An arginine stood out on the helical surface of our target, a DsrE/DsrF-like family protein from Psittacicella, with a glutamate a turn away and a leucine and a valine close by. Facing it was a helical minibinder of 63 residues. Every structure and outcome you will hear about was predicted by computer, and none was measured in an assay.

The target: MKLFIFRHSALSFQIQENLLRLEVYIQSLIASGQEPKEKVLVFVENLALPLVINQNVLEFSHQVRLVALKFQELIRKYNIEMICCSRSLLEWGYATEWVVLPEDKIGVHDLFNSEKYNIEQIFV

The starting binder: SEEKEELLEMLKELLVVFKERLQALMEEAAAGGGVSPEIEQTIKEIDTILDKISEVREELEQQ

Predicted structure:
């Protein structure tokens, strides 16, 4: 699997670049007849937390909202496994109930040592 | 270094060009033009540009 870590602001170039890398990787998997859900893991932390917040619960700037909705639609469309950092939620004051993920997808902190996911490459 | 900062900006501009090319190719495919070899080539070029951007940015941060 490839791990895509989103930790920069939704308005940053780093987020735009990482999102593009995710999108083109998904397209390459589809073109080769592979299932994106079996090859992609996403982790969200720090300044990228708005990407996983229910946009009907909290109101962000128009640009942040557009990025978050595009991101969430991409994850949902291809059934991508996504995990949210629980420490980041506490540090930034977001309630776990506002996250668009089930509770068992919140709190996995050390993905690099997880044999379950078999991580071969990491993008930040 | 100023040279690496200029390279980074040039790579970002180039990335926009290839992203727009990929979008156009994908729209053509969806409209019934079929999946073309240029799509895979454009994806590889985008990945190469992204790898170069990451490399240059890391070098700038170490300075």
């Amino acid at each position: 699997m490839k791990l895509f870590i989103f930790r920069h602001s939704a308005l940053s170039f780093q987020i735009q670049e990482n999102l593009l890398r995710l999108e083109v990787y998904i397209q390459s998997l589809i073109a080769s007849g592979q299932e994106p859900k079996e090859k992609v893991l996403v982790f969200v932390e720090n300044l990228a937390l708005p990407l996983v917040i229910n946009q009907n619960v909290l109101e962000f700037s128009h640009q942040v909202r557009l990025v978050a909705l595009k991101f969430q639609e991409l994850i949902r469309k291809y059934n991508i496994e996504m995990i949210c950092c629980s420490r980041s939620l506490l540090e930034w004051g977001y309630a776990t109930e506002w996250v668009v993920l089930p509770e068992d997808k919140i709190g996995v902190h050390d993905l690099f040592n997880s044999e379950k996911y078999n991580i071969e490459q990491i993008f930040v | 270094s100023e040279e690496k900062e200029e390279l980074l900006e040039m790579l970002k501009e180039l990335l926009v060009v290839f992203k727009e090319r990929l979008q156009a190719l994908m729209e053509e495919a969806a409209a019934g033009g079929g999946v073309s070899p240029e799509i895979e080539q454009t994806i590889k070029e985008i990945d190469t540009i992204l790898d170069k951007i990451s490399e240059v940015r890391e070098e700038l941060e170490q300075q």

That arginine, target R21, began in a salt bridge with binder D51, while target E17 paired with binder R57. From the binder's first helix, L15 and K19 rested on target L20. From its second, I43, I46 and L50 lay along the target between S28 and E17. Every replacement was made in the binder and compared with the running best.

The first variant changed K to H at position 12 and L to K at position 15. Honestly, in the prediction it looked like a step backward. Binder K12 had grazed target F13 and E17, and L15 had covered target L20, but now no reliable arrangement emerged. Perhaps a charge suited that greasy spot poorly. The starting design stayed.

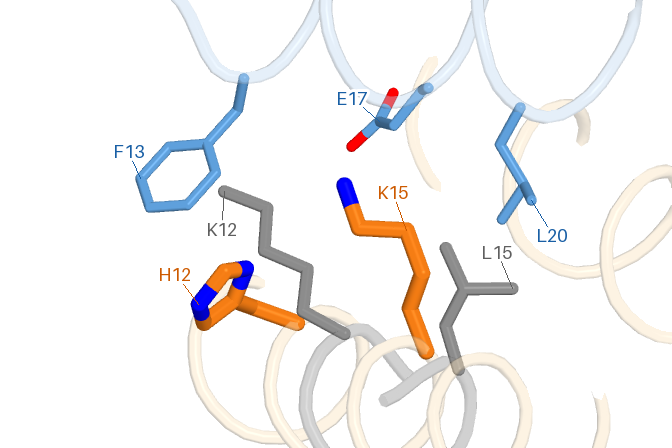
L to K at position 15 and K to H at position 12, overlaid on the earlier pose, with old side chains gray, new ones orange, and target F13, E17 and L20 blue. In every panel, a dashed line is a polar contact in that particular model; the text goes by what most predictions agree on, which may be fewer bonds.

Next came E to Q at position 28 and S to E at position 54. The predicted grip was tighter, making this the running best. Position 28 had no lasting contact either way, position 54 still only brushed target R21, and binder L50 lost its backbone hydrogen bond to that arginine. A nearby negative charge may have suited R21, but the contacts did not explain the gain.

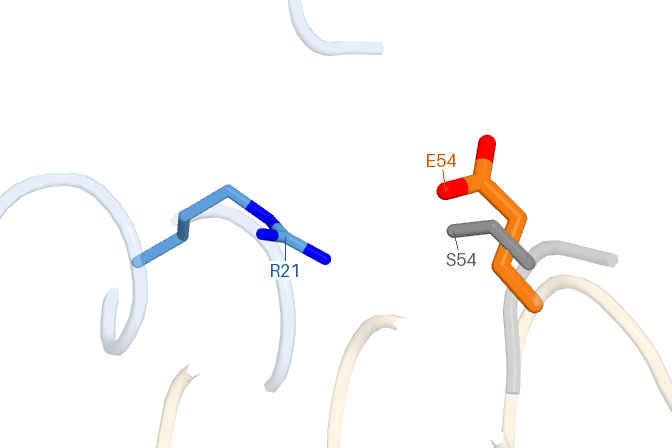
S to E at position 54, beside target R21.

Following K to Y at position 12, I to F at position 43 and D to I at position 47, the modelled complex was far less stable, and the variant was dropped. Binder K12 had leaned on target F13, I43 on target V24, Q27 and S28, and D47 had formed a salt bridge with target R21. The variant could not be placed with confidence, possibly because of the lost charge or the bulky ring at 43.

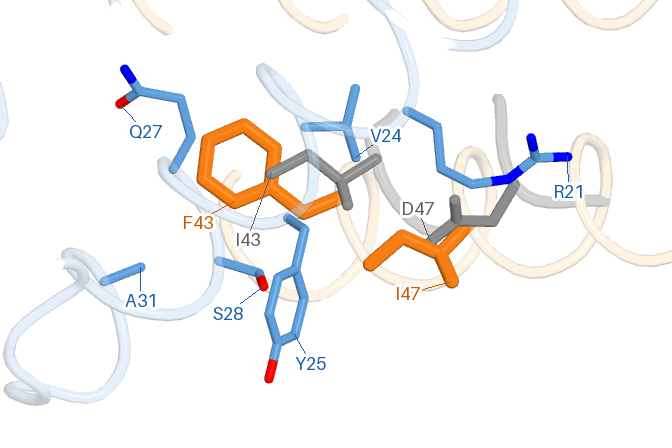
I to F at position 43 and D to I at position 47, with target R21, V24, Q27 and S28.

Then came K to Y at position 12, P to A at position 37 and E to Q at position 40. As far as predicted binding went, the set was neutral. Y12 kept the contact with target F13 and added a hydrogen bond to target E17, Q40 skimmed target S28 and A31, and position 37 stayed clear. Binder E54 also gained a salt bridge to target R21. The added contacts brought no clear advantage, and the running best stood.

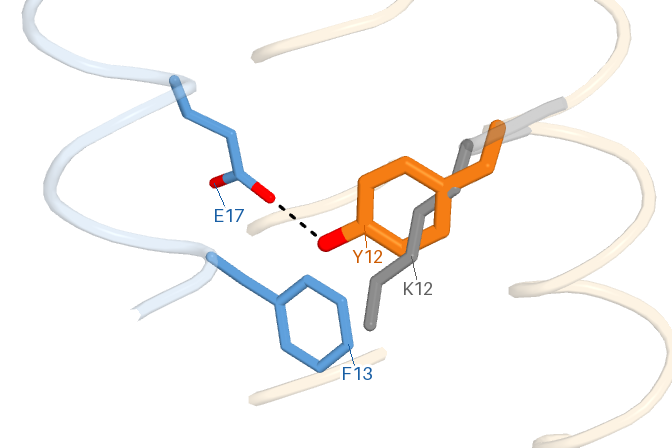
K to Y at position 12, beside target F13 and E17.

The variant with L to S at position 15, I to A at position 46 and R to K at position 57 behaved as a badly compromised binder in the prediction. Binder L15 had covered target L20, I46 had covered target L20 and V24, and R57 had met target Q14 and E17. No dependable placement remained, plausibly because the smaller side chains uncovered the hydrophobic patch. It was discarded.

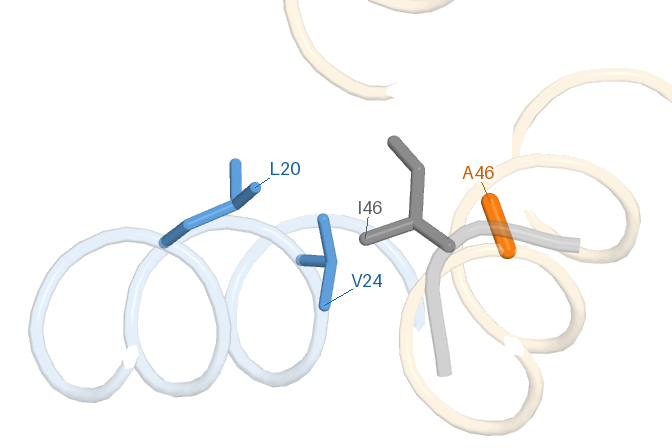
I to A at position 46, overlaid on the earlier pose, with target L20 and V24.

Another variant took K to S at position 12 and L to S at position 50. Frankly, its predicted binding looked like a big step backward, and it was set aside. Binder K12 had touched target F13, and L50 had lain against target E17 and R21. The new placement was uncertain. Serine was probably too short and polar to cover the carbon stems of those charged residues.

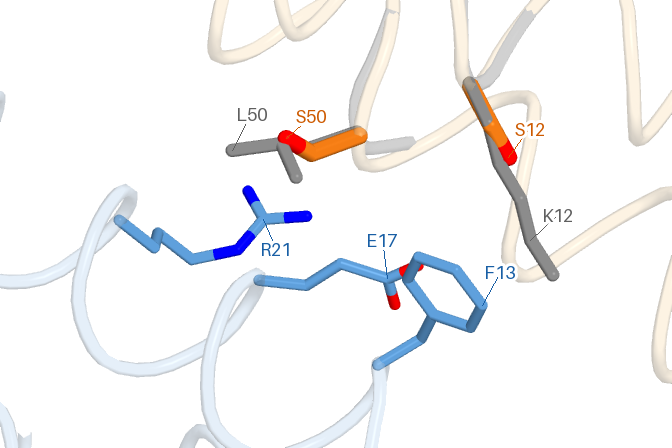
L to S at position 50 and K to S at position 12, overlaid on the earlier pose, with target F13, E17 and R21.

With K to Y at position 12 and L to F at position 22, the expected grip was far looser, so neither was kept. Binder K12 had rested on target F13 and L22 had just reached target V24, whereas the variant found no convincing fit. Since tyrosine had been tolerated earlier, suspicion fell on crowding by the phenylalanine.

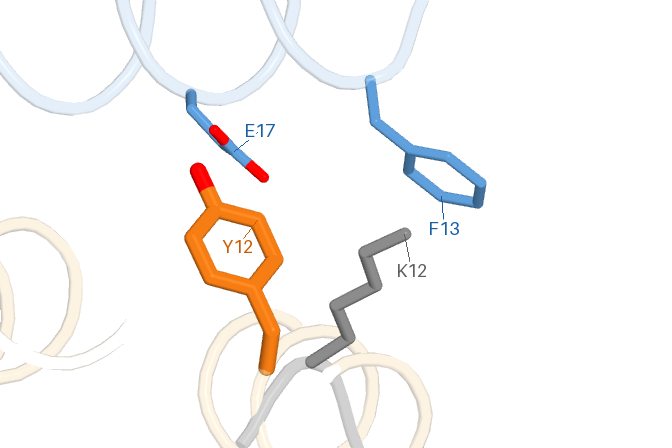
K to Y at position 12, overlaid on the earlier pose, with target F13 and E17.

Following I to W at position 46, on its own, the computed complex was far less stable. Isoleucine had nestled against target L20 and V24, while tryptophan left the binder without a trustworthy placement. The likely lesson was that this spot had no room for a double ring, and I46 stayed.

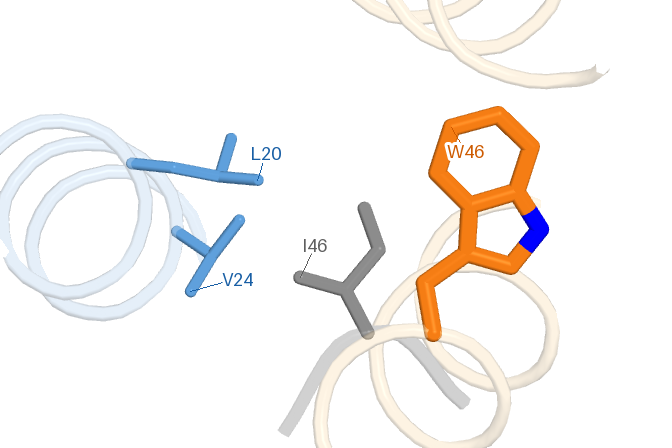
I to W at position 46, overlaid on the earlier pose, with target L20 and V24.

Now take K to E at position 12 with L to M at position 50. For predicted binding, the pair was severely detrimental and went no further. Where K12 had met target F13, and L50 target E17 and R21, no clear arrangement remained. Glutamate might have repelled target E17, or flexible methionine might have fitted less well.

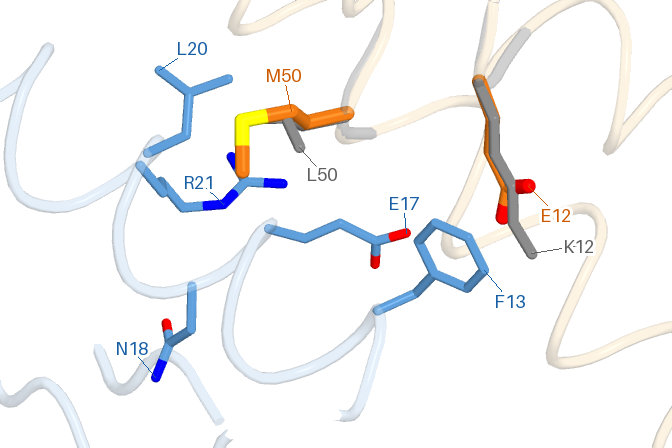
L to M at position 50 and K to E at position 12, overlaid on the earlier pose, with target F13, E17, L20 and R21.

The variant carrying L to N at position 22, I to T at position 43 and L to N at position 50 behaved as a much poorer binder in the model, and was also dropped. The old side chains had offered a nonpolar surface from target E17 to S28. Making them all polar presumably weakened that face, though the binder's placement was too uncertain to show how.

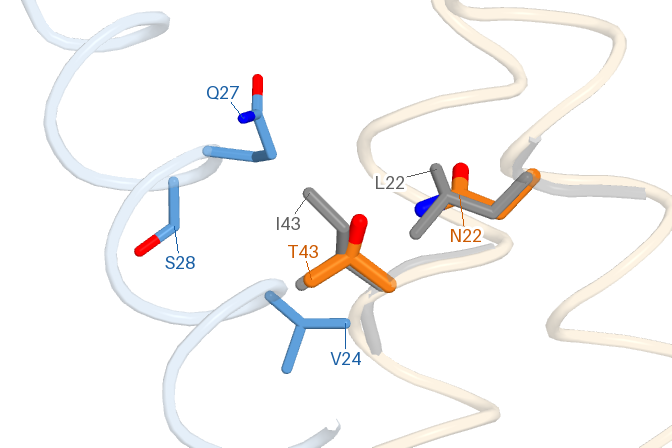
I to T at position 43 and L to N at position 22, overlaid on the earlier pose, with target V24, Q27 and S28.

Then came S to R at position 36. Honestly, this looked like an improvement in predicted binding, and it became the running best. Serine had made no stable contact, while arginine lay against target A31, probably thanks to its longer reach. The gain came even though binder I43 let go of target S28, and binder R57 of target Q14.

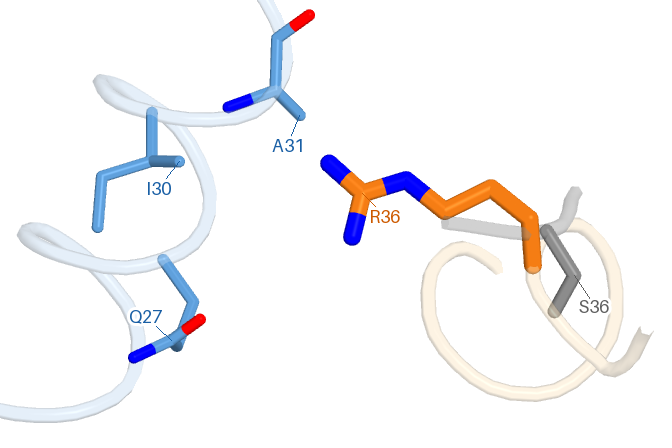
S to R at position 36, with target Q27, I30 and A31.

With L to Q at position 14, Q to S at position 23 and E to I at position 40, the modelled grip was looser, and the running best held. Positions 14 and 23 had no regular target contact before or after, and I40 lost the light touch E40 had on target A31. Those contacts explained little, though losing L14 may have unsettled the binder's own fold.

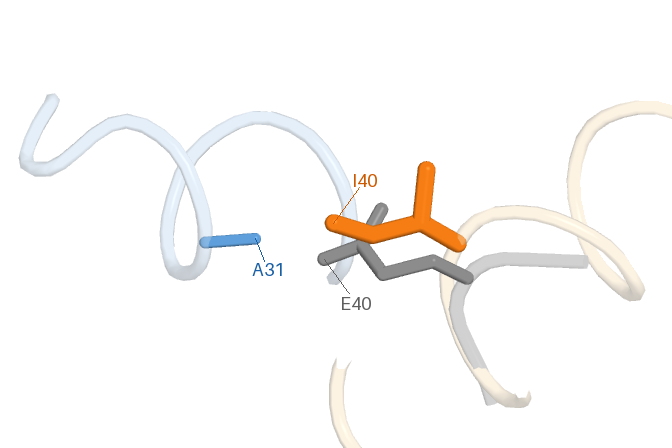
E to I at position 40, beside target A31.

Following E to I at position 40 and I to A at position 43, the predicted complex was far more stable, and both were carried forward. Where E40 had grazed target A31, I40 now pressed against A31 and S32. Where I43 had sat on target V24 and Q27, A43 only skimmed V24 and S28. Binder I39 gained target Q27 and A31, and binder L50 gained target L20. Perhaps the small alanine let the helix settle and its neighbours engage, but neither replacement was tested alone.

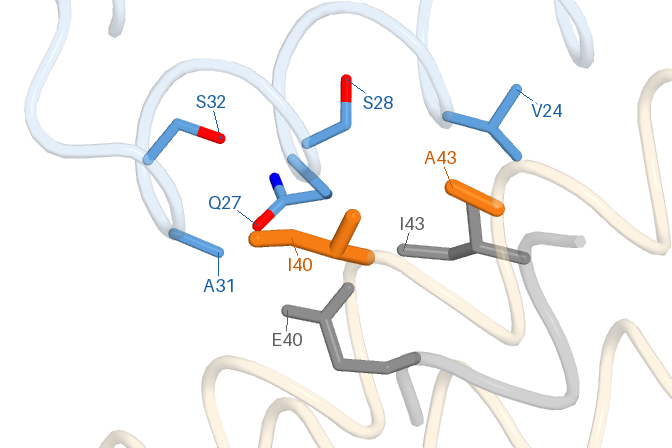
I to A at position 43 and E to I at position 40, with target V24, Q27, S28, A31 and S32.

The variant with K to Y at position 12, P to A at position 37 and K to Q at position 52 behaved as an improved binder in the prediction, and took over as the running best. By then K12 had no persistent contact, whereas Y12 hydrogen-bonded to target E17. Positions 37 and 52 stayed off the target. The new bond may have helped, although it had also appeared in the earlier neutral variant.

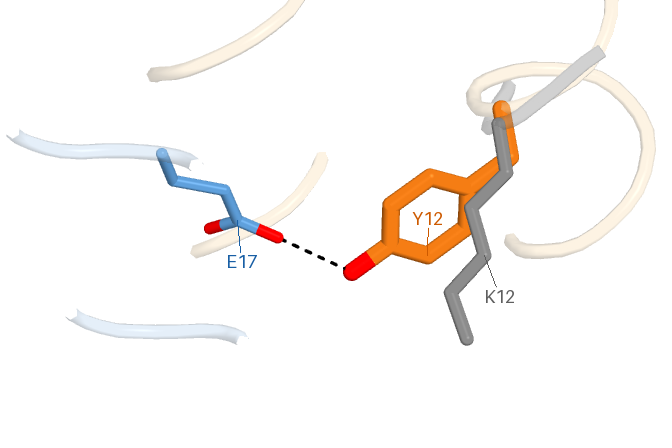
K to Y at position 12, beside target E17.

Next were M to Q at position 26 and L to M at position 50. As far as computed binding went, they were detrimental and were not kept. Q26 held on to target Q27 and added a hydrogen bond, and M50 met target E17, L20 and R21 just as leucine had. Binder D47 gained a backbone hydrogen bond to target R21, but binder I46 lost target L20. The polar gains may not have repaid that lost packing.

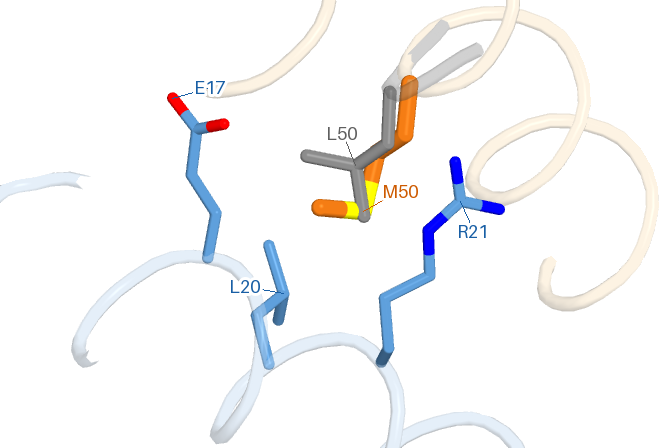
L to M at position 50, with target E17, L20 and R21.

Then came A to L at position 29. Honestly, the prediction looked like a wash, so alanine stayed. Leucine just reached target I30, where alanine had made no firm contact. Binder L22 settled on target V24 and binder R36 hydrogen-bonded to the backbone of target A31, while binder I39 lost target Q27, perhaps an even trade.

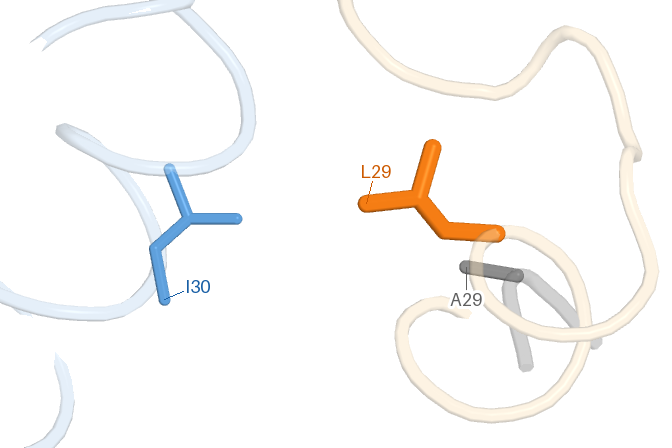
A to L at position 29, beside target I30.

The overall best therefore carried Y12, Q28, R36, A37, I40, A43, Q52 and E54. It was predicted to bind far better than the start, with a confidently modelled interface.

Its sequence: SEEKEELLEMLYELLVVFKERLQALMEQAAAGGGVRAEIIQTAKEIDTILDQIEEVREELEQQ

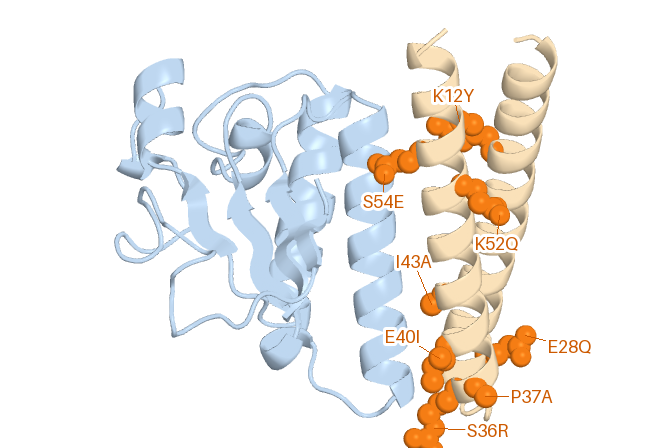
The whole final complex, with the target pale blue, the binder pale orange, and side chains that differ from the start as orange spheres.

So what did this target want? At the centre, the predictions favored medium-sized aliphatic side chains, with binder L15, I46 and L50 covering target L20, V24 and the stems of E17 and R21. Binder K19 and M26 flanked them, on target L20 and Q27. The target's charges had matching partners: binder D47 and D51 for R21, and binder R57 and the hydrogen-bonding Y12 for E17. Toward target A31 and S32, the predictions favored the long reach of binder R36 and the nonpolar I39 and I40, together with a small alanine at 43.

They argued most directly against tryptophan at 46. Variants with phenylalanine at 22 or 43, polar residues at 15 or 50, or methionine at 50 also fared worse, although always alongside other replacements. Overall, the predictions favored keeping the aliphatic centre and its salt bridges intact while adding packing at the edge.